# Minibinder design against an antitoxin SocA-like Panacea domain protein

The target is an antitoxin SocA-like Panacea domain-containing protein from Alphaproteobacteria.

Target sequence: MTASASESVFDVAEWFLDTALNDGEYLQPMKMQYLMFLAQGYYAALTKGQRLIPSVFIATARGPVEPNSYKIYASARPLISRTPFNRTVSAFLQTVWRKYGSYSADYLGRLIAAHAPYAEAFAQGENTEISLALMTEFYTQGKNTPATPNAASFTATHVMRSQSGKTVAVKKWIPSVKKKA

Starting binder sequence: DDDDDENSEEELIKLLKEISKYLKKIAEAKKNGEDAETIMKYEFKVEFAVRKFKKRAGKNKSLIKFAKYYLRILFKKFKIDEQFLQLALRVLD

All structures and binding effects here are computational predictions, not experimental measurements.

## Binder helix 2

Our calculations indicate that R51Q strongly disfavors complex formation compared with the starting design, the initial baseline. Binder Arg51 forms a salt bridge with target Asp18, rests on Leu21 and hydrogen-bonds to Asn22. Glutamine cannot supply the charge, which may matter here, but the variant has no reliable pose to confirm this.

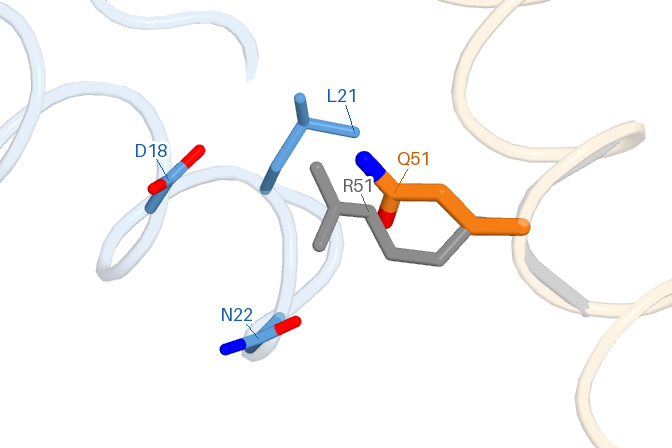
R51Q overlaid on the earlier pose near target Asp18, Leu21 and Asn22, with the old side chain gray, the new one orange and target residues blue. Dashes in these pictures mark polar contacts in a single prediction; the description keeps to bonds found in a majority of the models.

M40Y makes for a much worse predicted binder. Binder Met40 fits against target Tyr26, Ala74, Ser75 and Ala76. A rigid aromatic ring may be too bulky for this space, although the model cannot place the variant with confidence.

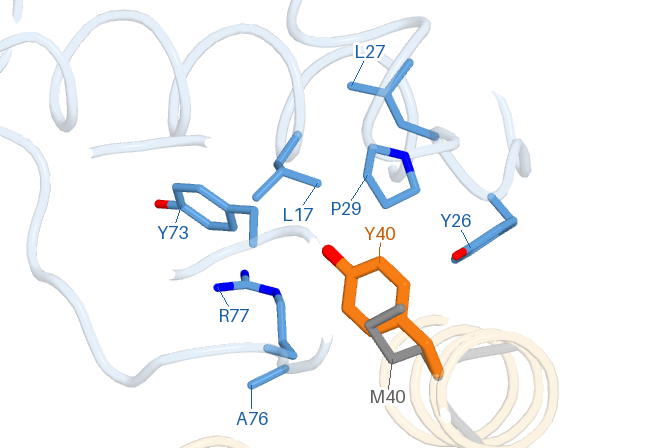
M40Y overlaid on the earlier pose, with target residues including Tyr26, Tyr73 and Ala76.

The E37Y form is predicted to perform far worse than the baseline. Binder Glu37 lies against target Tyr26. A second tyrosine could in principle stack there, but no dependable complex emerges, so the cause remains open.

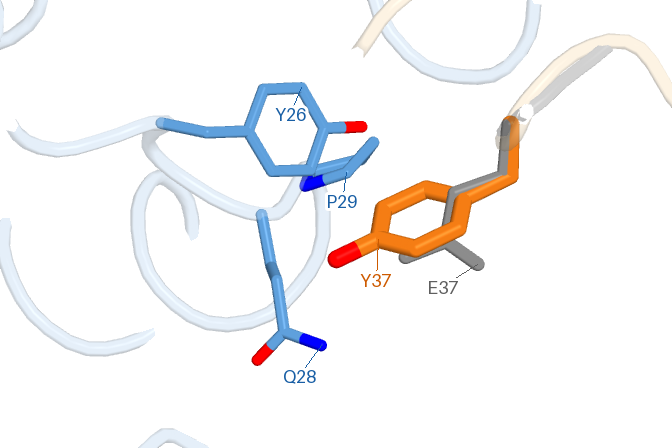
E37Y overlaid on the earlier pose beside target Tyr26, Gln28 and Pro29.

## The target loop from Arg77 to Leu79

Calculations suggest that E43Q+E47F+Q83T heavily disfavors binding, leaving no credible pose. In the baseline, binder Glu43 only grazes target Arg77, and binder Gln83 brushes Arg77, Pro78 and Leu79. Binder Glu47 does more, touching target Leu21 and forming a salt bridge with Arg77. Losing that bridge is a plausible cause, but the mutations are not tested separately.

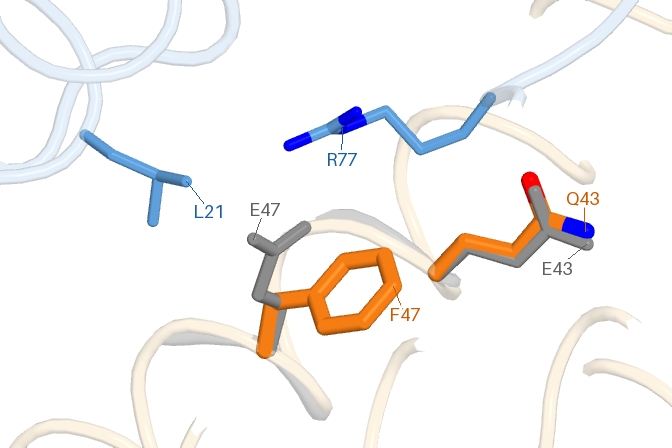
E47F and E43Q overlaid on the earlier pose near target Leu21 and Arg77.

Against this target, L87E is expected to make a far poorer binder. Leu87, on binder helix 4, sits against target Arg77 and Leu79. Glutamate might seem a natural partner for the arginine, yet the complex becomes uncertain, suggesting that the position needs nonpolar packing more than charge.

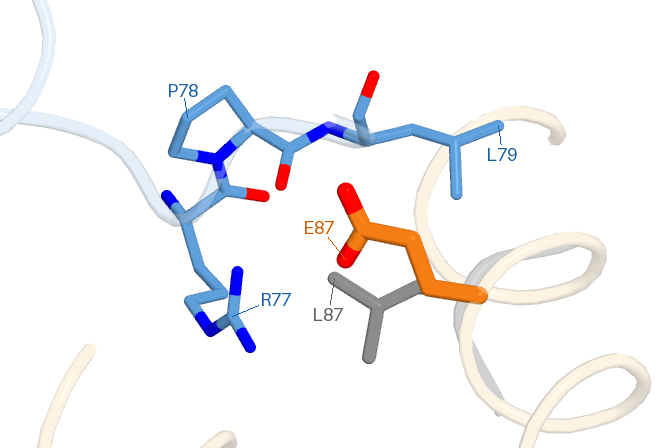
L87E overlaid on the earlier pose beside target Arg77, Pro78 and Leu79.

The L87I form performs better than the baseline in the predictions and replaces it. Isoleucine keeps the contacts with target Arg77 and Leu79, while binder Gln86 now also reaches Leu79. The branched side chain may seat helix 4 more snugly, enough to offset binder Glu47 coming close to the like-charged target Asp18.

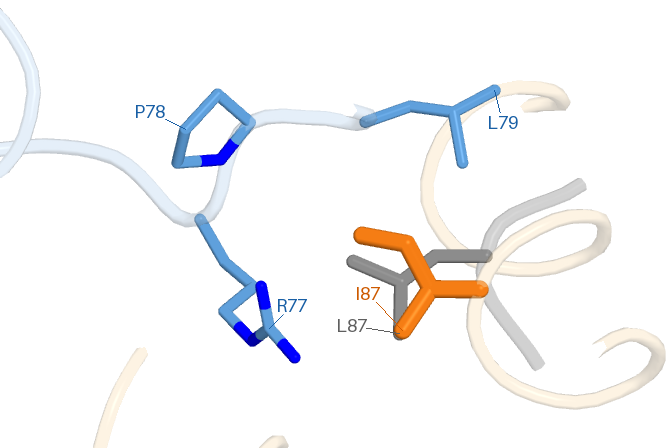
L87I with target Arg77, Pro78 and Leu79.

## Binder positions 40 and 51

On the Ile87 baseline, calculations indicate that R51Q again strongly disfavors the complex. Binder Arg51 still contacts target Asp18, Leu21 and Asn22, though it now also lies near the positive Arg77. Glutamine would remove both that repulsion and the salt bridge, and on its own it yields no trustworthy pose.

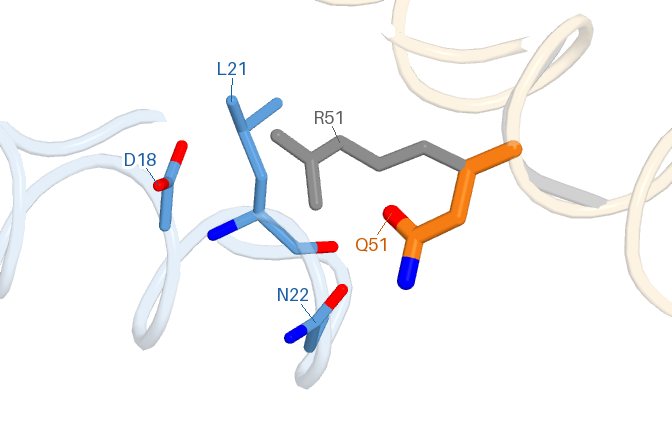
R51Q overlaid on the earlier pose near target Asp18, Leu21 and Asn22.

M40N+F44M+E47Y makes for a much weaker binder in the model, with no clear docking arrangement. Binder Met40 had covered target Ala74 to Ala76, Phe44 had spread across Leu21, Gly24, Glu25 and Tyr26, and Glu47 had paired with Arg77. Giving up the broad phenyl ring or the salt bridge could be costly, but no single mutation can be blamed.

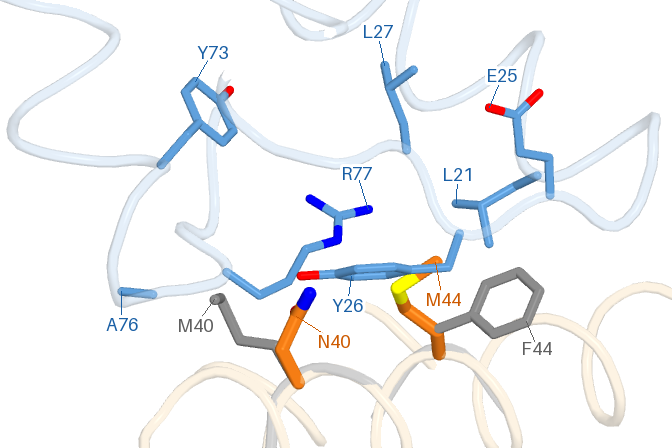
M40N and F44M overlaid on the earlier pose, with target residues including Leu21, Tyr26 and Ala76.

The M40I form is predicted to fall far below the baseline. Binder Ile40 keeps target Ser75 and Ala76 and trades Ala74 for Tyr26. Binder Arg51 gains packing on target Asn22, and the like-charge approaches of binder Glu47 and Arg51 disappear. These contacts do not explain the drop, but they show that a hydrophobic side chain at position 40 is no guarantee.

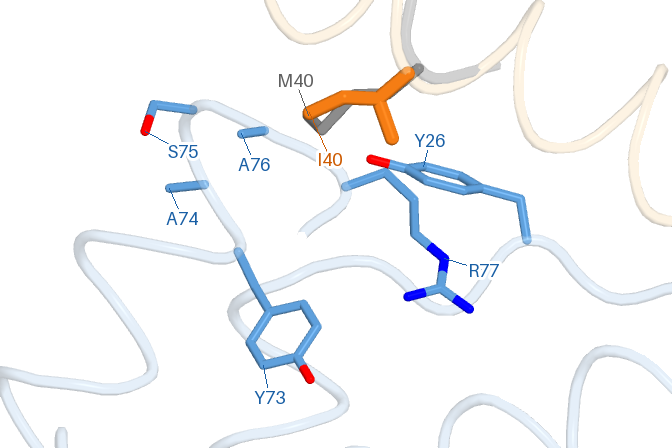
M40I with target Tyr26 and the stretch from Tyr73 to Arg77.

Our calculations indicate that M40N+K41R+R51Q favors complex formation, and it becomes the baseline. Binder Asn40 rests on target Tyr26 and hydrogen-bonds to the Ser75 backbone, a bond methionine did not make. Binder Arg41 packs on target Tyr26 as lysine did, and binder Glu37 gains a hydrogen bond to that tyrosine. Binder Gln51 keeps target Leu21 and Asn22 while shedding both the Asp18 salt bridge and the repulsion from Arg77. Binder Glu47 also no longer crowds target Asp18.

The gain belongs to the combination. Since R51Q alone fares badly in the predictions, the new polar contacts may be what makes its salt bridge dispensable.

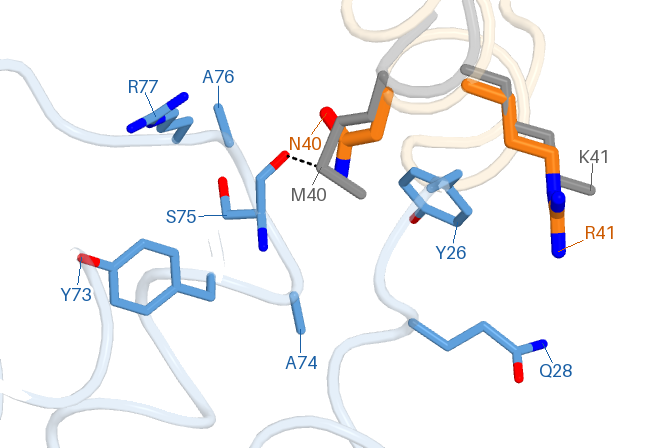
M40N and K41R with target residues including Tyr26, Ser75 and Ala76.

## The Tyr26 patch and its surroundings

E37V+E47M+F48L makes for a far worse predicted binder, with no convincing placement on the target. Valine cannot make binder Glu37's hydrogen bond to target Tyr26, and methionine cannot make Glu47's salt bridge to Arg77. Leucine offers less surface than binder Phe48 laid over target Leu21 and Gly24. Any of these losses could contribute.

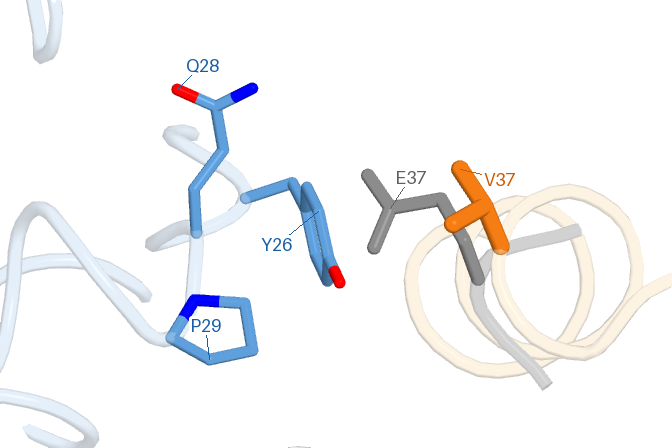
E37V overlaid on the earlier pose beside target Tyr26, Gln28 and Pro29.

The A36Q form is computed to perform worse than the baseline. Binder Ala36 only skims target Ala74 and Ser75, whereas glutamine presses on Ser75 and hydrogen-bonds to its backbone. The added contact does not explain the decline, though Gln36 may compete with binder Asn40 for the same backbone.

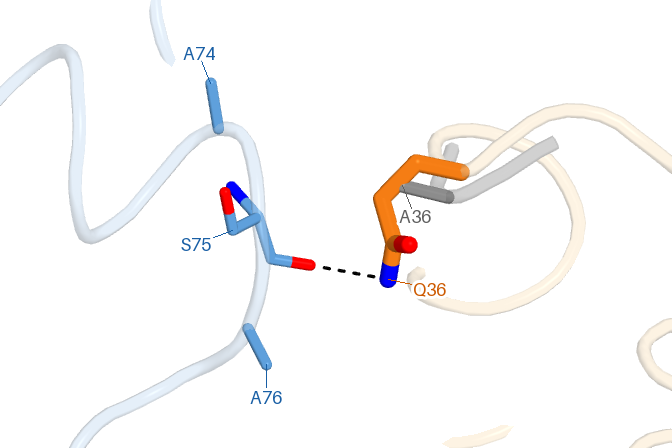
A36Q with target Ala74, Ser75 and Ala76.

Calculations suggest that N40L+R41L+R90W strongly disfavors binding. Binder Asn40 loses its hydrogen bond to target Ser75, and Arg41 leaves Tyr26. Binder Arg90, despite lying near target Arg77, had supplied a salt bridge to Glu14 and a hydrogen bond to the Ile80 backbone, and both go.

The modelled binder moves elsewhere: its Leu40 meets target Tyr42, Lys99 and Tyr100, its Leu41 grazes Tyr139 and Thr140, and its Trp90 lies on Arg87, Ser90, Ala91 and Gln94. The polar side chains probably helped specify the original site.

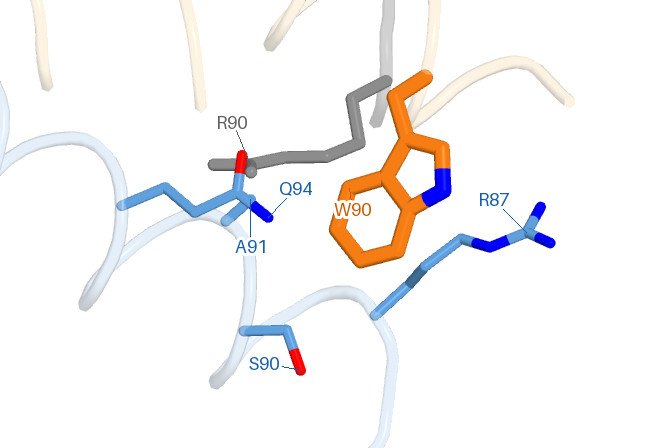
R90W, with the old binder overlaid on the new pose, beside target Arg87, Ser90, Ala91 and Gln94.

Against the target, E43K makes for a better predicted binder and is carried forward as the baseline. Binder Glu43 had no persistent contact, and lysine only lightly touches target Ala76. So little contact cannot account for the gain, which may instead reflect charge balance or the stability of the binder's helix.

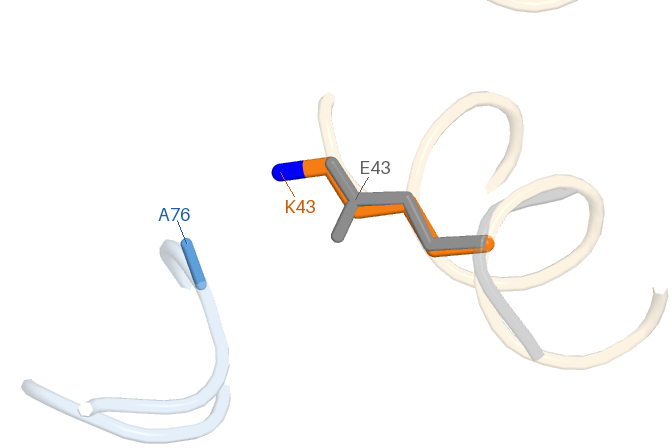
E43K with target Ala76.

The E37N+F44Q+R90K form is predicted to perform far worse than the baseline, and its pose is unresolved. Asparagine shortens binder Glu37's reach toward target Tyr26, and glutamine removes the Phe44 ring from Leu21 and Gly24 to Tyr26. Lysine keeps binder Arg90's charge but may not span both target Glu14 and the Ile80 backbone. Their separate effects are unknown.

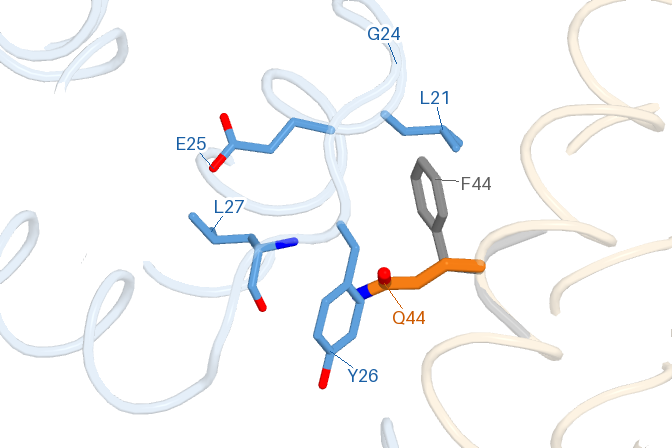
F44Q overlaid on the earlier pose near target Leu21 and Gly24 to Leu27.

## The whole complex

The best design carries M40N+K41R+E43K+R51Q+L87I. It is predicted to bind far better than the start, with a confidently modelled interface.

Final binder sequence: DDDDDENSEEELIKLLKEISKYLKKIAEAKKNGEDAETINRYKFKVEFAVQKFKKRAGKNKSLIKFAKYYLRILFKKFKIDEQFLQIALRVLD

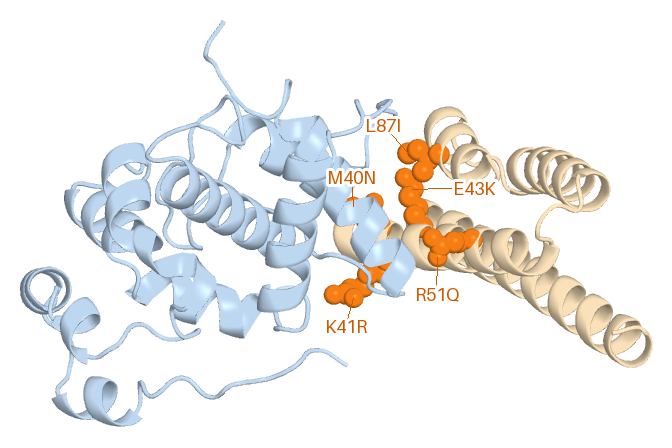
The final complex, with the target pale blue, the binder pale orange and side chains that differ from the start as orange spheres.

## What the target wants from a binder

On binder helix 2, the predictions favor Phe44 and Phe48 over target Leu21 and Gly24, with Glu47 paired to target Arg77. These positions were changed only in combinations, so their individual importance is inferred. Polar side chains suit the neighboring patch: binder Glu37, Asn40 and Arg41 surround target Tyr26, and Asn40 bonds to the Ser75 backbone. Binder Gln51 serves target Leu21 and Asn22, but is favored only alongside Asn40 and Arg41. Lysine is preferred to glutamate at binder position 43.

On helix 4, the predictions favor a branched hydrophobe, Ile87, against target Arg77 and Leu79. Around it, binder Gln83 bonds to the target Arg77 backbone and touches Pro78, Gln86 covers Leu79, and Arg90 links Glu14 with the Ile80 backbone.

They argue against tyrosine at binder position 37, tyrosine or isoleucine at 40, glutamine at 36 and glutamate at 87. They also discourage trading several polar contacts for hydrophobic ones, which here leaves the modelled pose uncertain or moves it to another site.